# Mutating a nanobody against a DUF4258 domain-containing protein

The target is a DUF4258 domain-containing protein from a Candidatus Woesearchaeota archaeon: MQIHYTEHAQKRMKQRAITLPEVEHVLMHPTFVLKHTDGRNESGGTINNRKIRVIFTLQEKHIKVITVI

The starting nanobody, numbered sequentially along its chain like the target: QVQLQESGGGLVQTGGSLRLSCKASGRTSSIYGMAWSRQAPGKQREFVASILWSGDLTYYSGSVKGRFTVSRDNAKETVYLQMNDLKPEDSAVYYCAAELIVEKYDPDEPHKYWGRGTQVTVSS

Modelled complex:
Amino acid sequence: MQIHYTEHAQKRMKQRAITLPEVEHVLMHPTFVLKHTDGRNESGGTINNRKIRVIFTLQEKHIKVITVI
Amino acid sequence: QVQLQESGGGLVQTGGSLRLSCKASGRTSSIYGMAWSRQAPGKQREFVASILWSGDLTYYSGSVKGRFTVSRDNAKETVYLQMNDLKPEDSAVYYCAAELIVEKYDPDEPHKYWGRGTQVTVSS
């Protein structure tokens, strides 16, 4: 294990043609990681000239991906 | 605001083992994760392994998976890289890096910090 995706995140990934390996890359090799005031985190990266932002929470044993932008 | 010091490099025979350490100091509570990269002469720096501080989630490059293990000692602010079954192609300067989690993006403030590196040389 290590990364779980909500139904919303999976829907957004399909809508935006963002793949699981791309999200994993942004989480593991971010250009930035922001902690938002609502407690969620955001990581960003660029893959194949596309900027990808991942909204996630840190759980005890995994990362929960809430959405992708 | 984070300082990283690698140690544990050296000369080792093919098939041997080494354990690298990276001690973080400074604003270590802001660390999202730490990673090891390496650079051989004439080559680009390449990712080796990473560990996220929350959850201790690990990730490895294909060339080292099954041979290297990254781990962490939270009490000592230290990340380790256990390198087993070493090969001549593993020879490189190994760098540790820390990625910070921040509350506000500031292009004038670094989000990622690098250590000075430690040399690993694997002889035939």

Every structure here is predicted, and every verdict on binding is computed from those structures rather than measured.

Step 1. The starting design, our first template, takes two mutations: Leu57 to Asn in CDR2 and Val102 to Glu in CDR3. Leu57 rests against the target's Met1 and Ile63, while Val102 forms backbone hydrogen bonds with the target's Val33 and Lys35. The variant ranks far worse and is dropped. No reliable binding pose emerges. Both mutations put polar groups in place of hydrophobic ones, and either could be responsible.

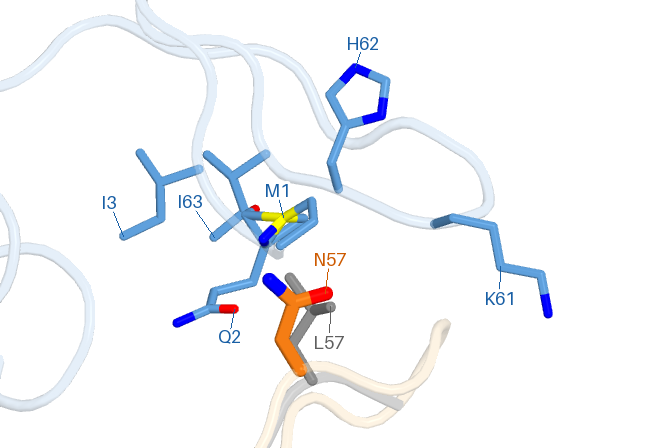
Leu57 to Asn, overlaid on the template's pose near the target's Met1 and Ile63, with the old side chain gray, the new one orange and target residues blue. Throughout, dashed lines are the polar contacts of just the one model drawn; the discussion ignores those that don't recur across predictions.

Step 2. In CDR3, we change Glu99 to Ile and Lys112 to Arg. Glu99 lies against the target's Pro30, and Lys112 has no consistent partner. Predicted affinity rises, making this the new template. Ile99 keeps the Pro30 contact, and Arg112 hydrogen-bonds to the target's His29 and Pro30 backbone. The binder's Tyr59 also gains a hydrogen bond to target His25, and its Tyr105 reaches target Leu34. A nonpolar neighbor plausibly suits the proline ring, and arginine offers more hydrogen-bond donors, but the credit can't be divided.

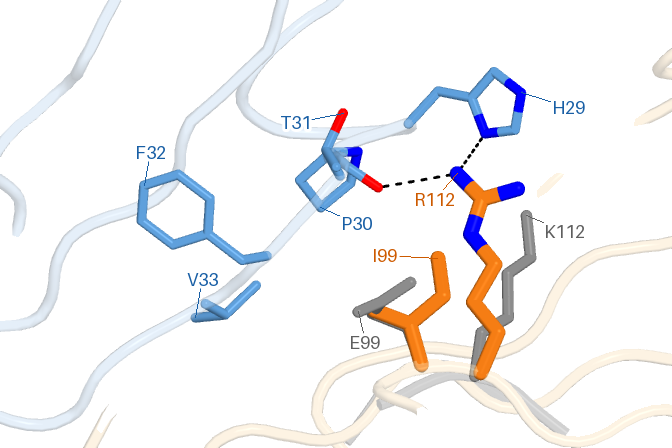
Glu99 to Ile and Lys112 to Arg, with the target's His29 through Val33.

Step 3. CDR1 gets the mutation Tyr32 to Trp. The tyrosine hydrogen-bonds to the backbone of the target's Leu27 and sits against its Pro30, Val33 and Phe56. The ranking hardly moves, so the template keeps Tyr. Tryptophan holds on to target Val33 and Phe56 and adds Leu58, but gives up Pro30 and the hydrogen bond. Its broader ring may make up for those losses.

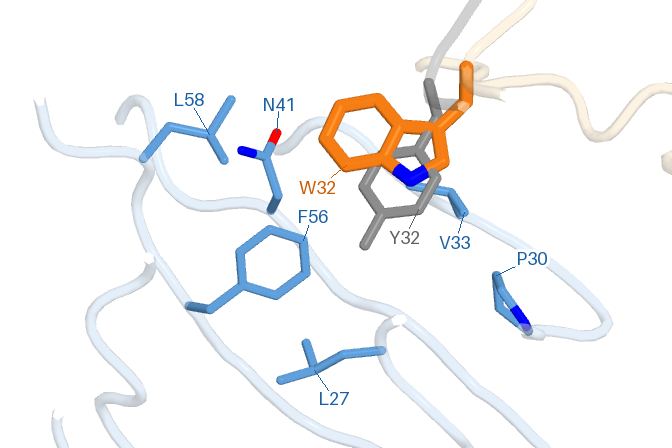
Tyr32 to Trp among the target's Leu27, Pro30, Val33, Phe56 and Leu58.

Step 4. Next come Leu52 to Pro and Thr58 to Ile, both in CDR2. Leu52 leans on the target's Met28, while Thr58 only grazes its Met1 and Met28. The pair is computed to be highly unfavorable and is discarded. Pro52 has no lasting contact, and Ile58 merely brushes target Met1. The binder also loses hydrogen bonds from Ser50 to the target's Met28 backbone and from Tyr59 to its His25. Proline may distort CDR2, though neither mutation is tested alone.

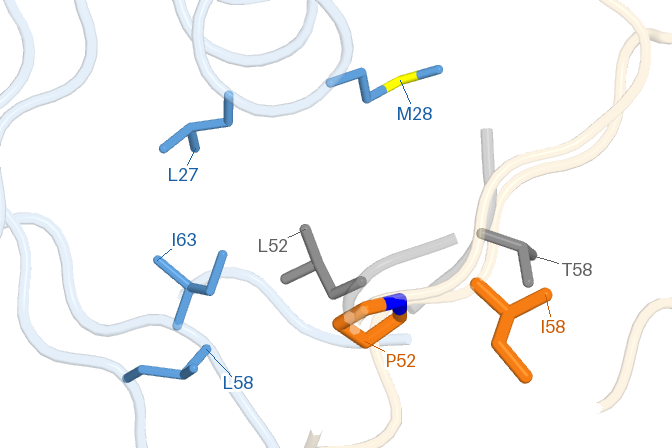
Leu52 to Pro and Thr58 to Ile near the target's Leu27, Met28, Leu58 and Ile63.

Step 5. We try His111 to Tyr, at a CDR3 position that touches the target's Phe32. This ranks worse, and His stays. The tyrosine still meets that phenylalanine, but the binder's Tyr32 loses its hydrogen bond to target Leu27, and its Tyr105 leaves target Leu34. The larger ring may nudge the nanobody out of position.

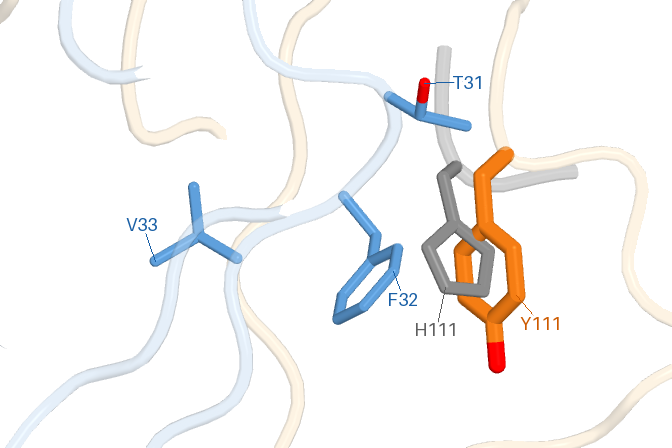
His111 to Tyr beside the target's Thr31, Phe32 and Val33.

Step 6. Back in CDR2, the mutation is Leu57 to Met. In the current template, the leucine contacts the target's Met1, Met28 and Ile63. The change is computed to be favorable and joins the template. Methionine has the same partners, so the contacts don't explain the gain. Its flexible chain may settle a little more easily into this hydrophobic patch, at least in this template.

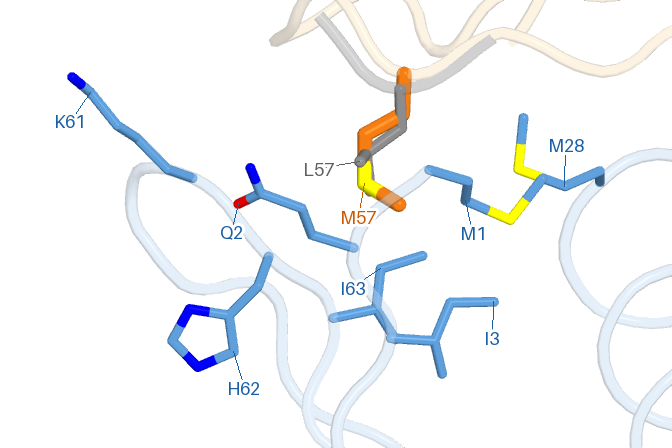
Leu57 to Met with the target's Met1, Ile3, Met28 and Ile63.

Step 7. Ile101 to Leu changes a CDR3 residue that lies against the target's Val33, Lys35 and Asn41. Predicted affinity falls sharply, and we keep Ile. Leucine trades target Asn41 for Leu34, while the binder's Tyr32 loses its contacts with target Leu27, Pro30 and Phe56. The two isomers are similarly hydrophobic, so shape is the likely issue. Isoleucine branches next to the backbone, which may suit the strand-like pairing made by the neighboring binder residue, Val102.

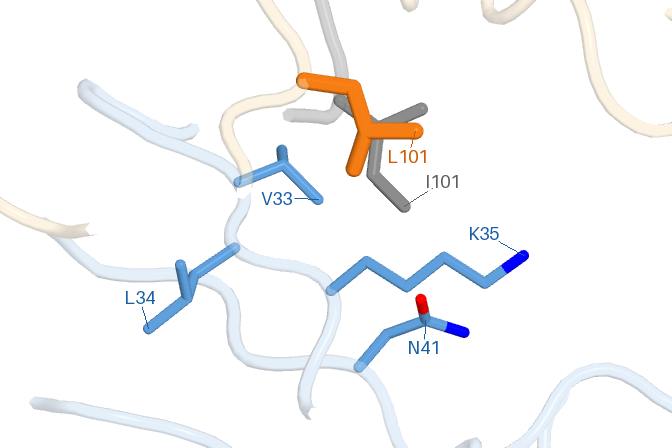
Ile101 to Leu alongside the target's Val33, Leu34, Lys35 and Asn41.

Step 8. Ile99, the CDR3 residue resting on the target's Pro30, becomes Lys. The result ranks far worse and is set aside. Lysine hardly reaches the proline. The binder's Ser54 gains a hydrogen bond to the target's Gln59 backbone, but its Ser50 and Tyr59 lose theirs, and its Met57 leaves target Met1. A long, charged side chain probably fits poorly beside this nonpolar ring.

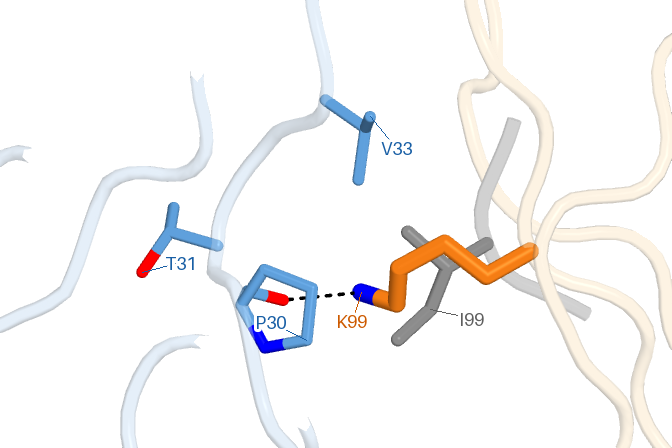
Ile99 to Lys near the target's Pro30, Thr31 and Val33.

Step 9. In CDR2, we mutate Tyr59 to Val. The tyrosine lies along a target helix, touching His25 and Met28 and hydrogen-bonding to the histidine. Predicted affinity drops, so Tyr remains. Valine keeps only the target's Met28, and the binder's Ser50 loses its hydrogen bond to that residue's backbone. Valine is probably too short to reach the histidine, and it has no polar group to offer.

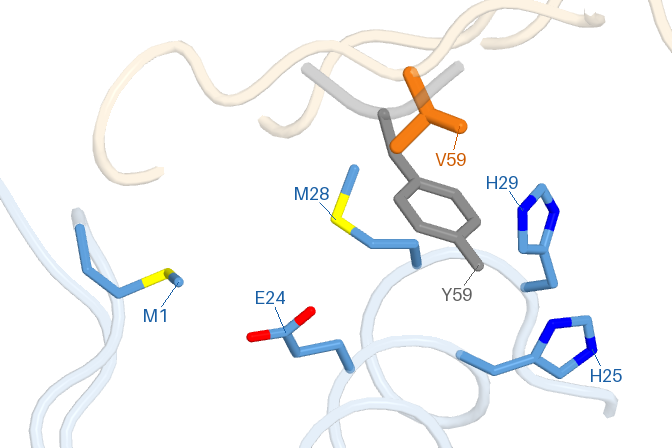
Tyr59 to Val facing the target's Glu24, His25, Met28 and His29.

Step 10. Ser54 to Glu alters a CDR2 position that just skims the target's Leu58. This one is computed to be unfavorable and goes no further. Glutamate makes fuller contact with that leucine, but the binder's Tyr32 comes away from target Leu27, Pro30 and Phe56. Pressing a larger, charged group against a hydrophobic residue may displace the more useful contacts.

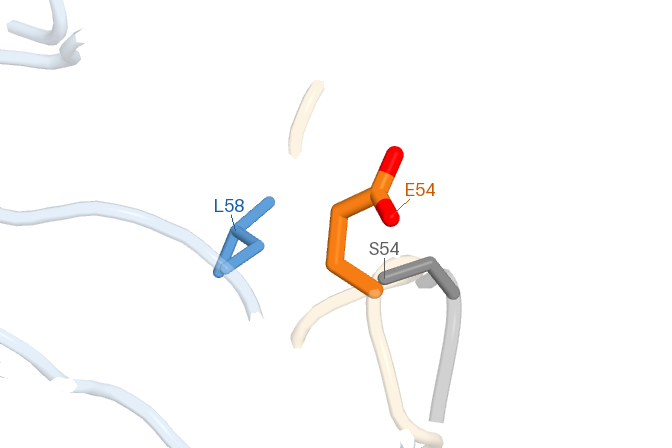
Ser54 to Glu next to the target's Leu58.

Step 11. CDR3 receives Ile99 to Gly and Val102 to Leu. Ile99 covers the target's Pro30, and Val102 pairs with the backbone of its Val33 and Lys35. The ranking is far worse, leaving the template unchanged. The prediction finds no convincing way to dock this variant. Glycine removes a contacting side chain and loosens the loop, while leucine is less suited to strands than valine. Either or both could matter.

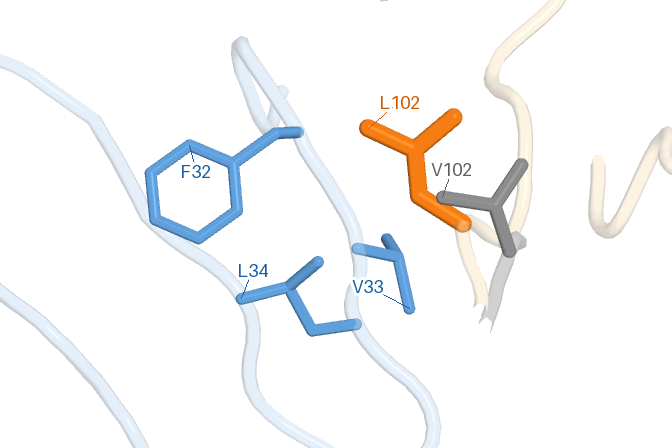
Val102 to Leu beside the target's Phe32, Val33 and Leu34.

Step 12. We return to CDR1 with Tyr32 to Val, replacing the ring that meets the target's Pro30, Val33 and Phe56 and hydrogen-bonds to its Leu27 backbone. Predicted affinity plunges, and Tyr is retained. The variant has no trustworthy pose. Since tryptophan is tolerated without that hydrogen bond, the likelier problem is the loss of a large aromatic surface.

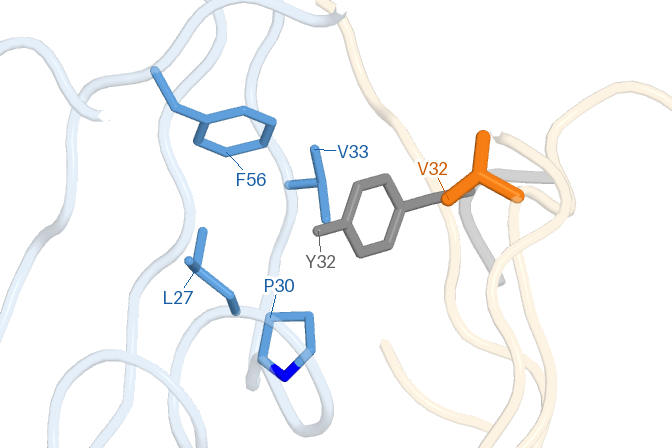
Tyr32 to Val with the target's Leu27, Pro30, Val33 and Phe56.

Step 13. This step combines Tyr59 to Arg in CDR2 with Ile99 to Phe in CDR3. Tyr59 engages the target's His25 and Met28, and Ile99 its Pro30. Together they are computed to be very unfavorable, and neither is kept. Arg59 holds target Met28 but misses His25, while Phe99 only grazes target Met28 and Pro30. Losing the histidine contact echoes step 9, and phenylalanine may be too bulky, but their effects can't be separated.

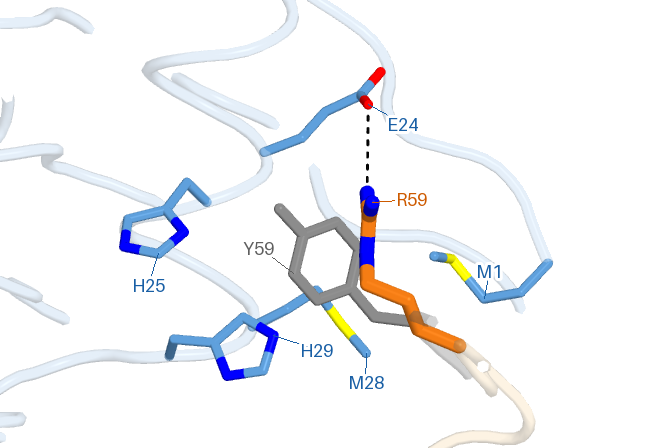
Tyr59 to Arg opposite the target's Glu24, His25, Met28 and His29.

Step 14. Now it is Thr58 to Leu, at a CDR2 position in faint contact with the target's Met1 and Met28. The variant ranks worse, so Thr stays. Leucine touches the same residues just as lightly, and the contacts offer no explanation. Threonine may simply support the local structure of CDR2 better.

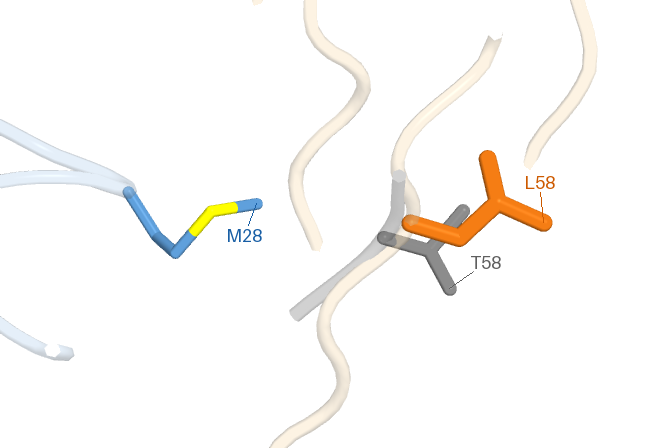
Thr58 to Leu near the target's Met28.

Step 15. In CDR1, we change Gly33 to Asn. The glycine has no regular contact with the target. Predicted affinity rises, and Asn33 enters the template. The new residue hydrogen-bonds to the backbone of the target's Met28, at the end of a helix. Carbonyls at a helix end often lack partners within the helix, so a short side chain that donates a hydrogen bond is a plausible fit.

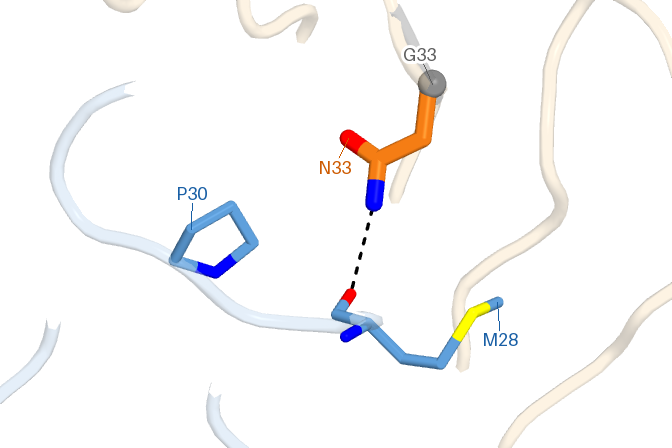
Gly33 to Asn beside the target's Met28 and Pro30.

Step 16. Asp56 to Pro changes a CDR2 residue that only brushes the target's Met1. The ranking is essentially level, and the template keeps Asp. Proline makes glancing contact with the target's Gln2, Glu60 and Lys61, while the binder's Met57 picks up target Glu24. The position seems too peripheral for this swap to matter much.

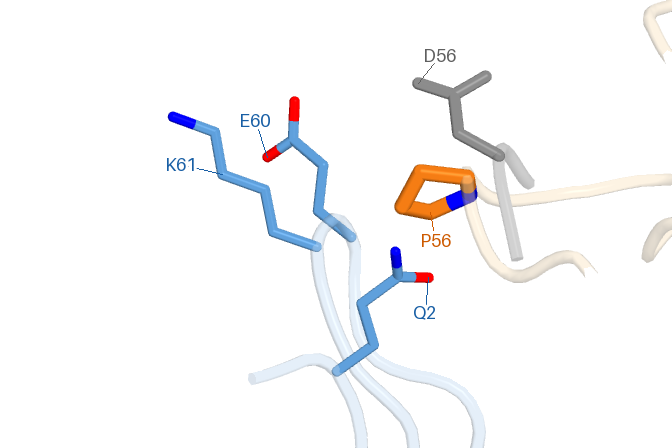
Asp56 to Pro near the target's Gln2, Glu60 and Lys61.

Step 17. We mutate Leu100 to Ser in CDR3, where the leucine scarcely touches the target's Val33. The change is computed to be neutral and is not adopted. Serine has the same marginal contact, and the binder's Ile99 adds contacts with target Thr31 and Phe32. Although it lies between two interface residues, this side chain appears to contribute little.

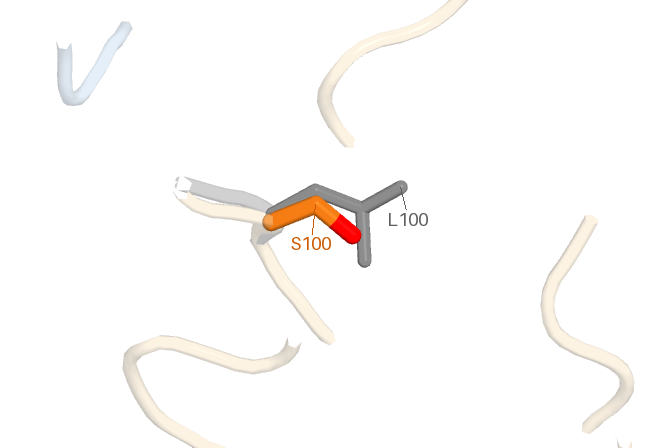
Leu100 to Ser, with no target residue close enough to be drawn.

Step 18. Met57 to Leu restores the original CDR2 residue. By now, the methionine contacts the target's Met1, Ile3, Met28 and Ile63. Predicted affinity holds about steady, so Met stays. Leucine keeps all of these except Ile63. The advantage seen in step 6 doesn't reappear with Asn33 in the binder, which suggests that it is modest or depends on context.

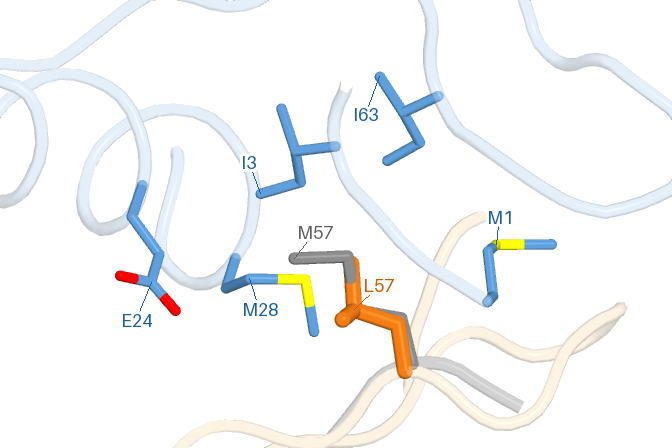
Met57 to Leu with the target's Met1, Ile3, Glu24, Met28 and Ile63.

The best design overall is the template from step 15, carrying Gly33 to Asn, Leu57 to Met, Glu99 to Ile and Lys112 to Arg. It ranks far better than the start, and its interface is predicted with confidence.

Its sequence is: QVQLQESGGGLVQTGGSLRLSCKASGRTSSIYNMAWSRQAPGKQREFVASILWSGDMTYYSGSVKGRFTVSRDNAKETVYLQMNDLKPEDSAVYYCAAILIVEKYDPDEPHRYWGRGTQVTVSS

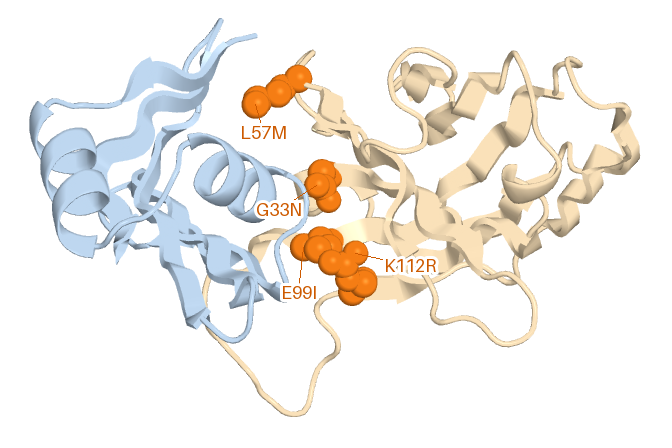
The final complex, with the target pale blue, the binder pale orange and the side chains that differ from the start as orange spheres.

So what does this target want? The predictions favor hydrophobic cover for its Met1, Ile3, Met28 and Ile63, supplied by Met or Leu at binder position 57 together with Leu52. They favor a large aromatic residue, Tyr or Trp, at binder position 32, facing target Val33 and Phe56. The target's Pro30 suits a compact nonpolar side chain such as the binder's Ile99, and its His29 lies against the framework's Phe47.

The favored designs also hydrogen-bond to the end of the target's helix and the loop that follows. The binder's Asn33 and Ser50 meet the Met28 backbone, its Arg112 meets the Pro30 backbone, and its Tyr59 reaches His25. Along the target's strand from Val33 to Lys35, the binder's Val102 pairs backbone to backbone, and position 101 prefers Ile to Leu.

The predictions argue against shrinking the binder's Tyr32 or Tyr59 to Val, placing Lys at 99 or Glu at 54, and enlarging Thr58 to Leu or His111 to Tyr. Binder positions 52 and 102 call for caution, though they are only ever mutated in combination with others. There appears to be more freedom at binder positions 56 and 100, where the side chains hardly meet the target.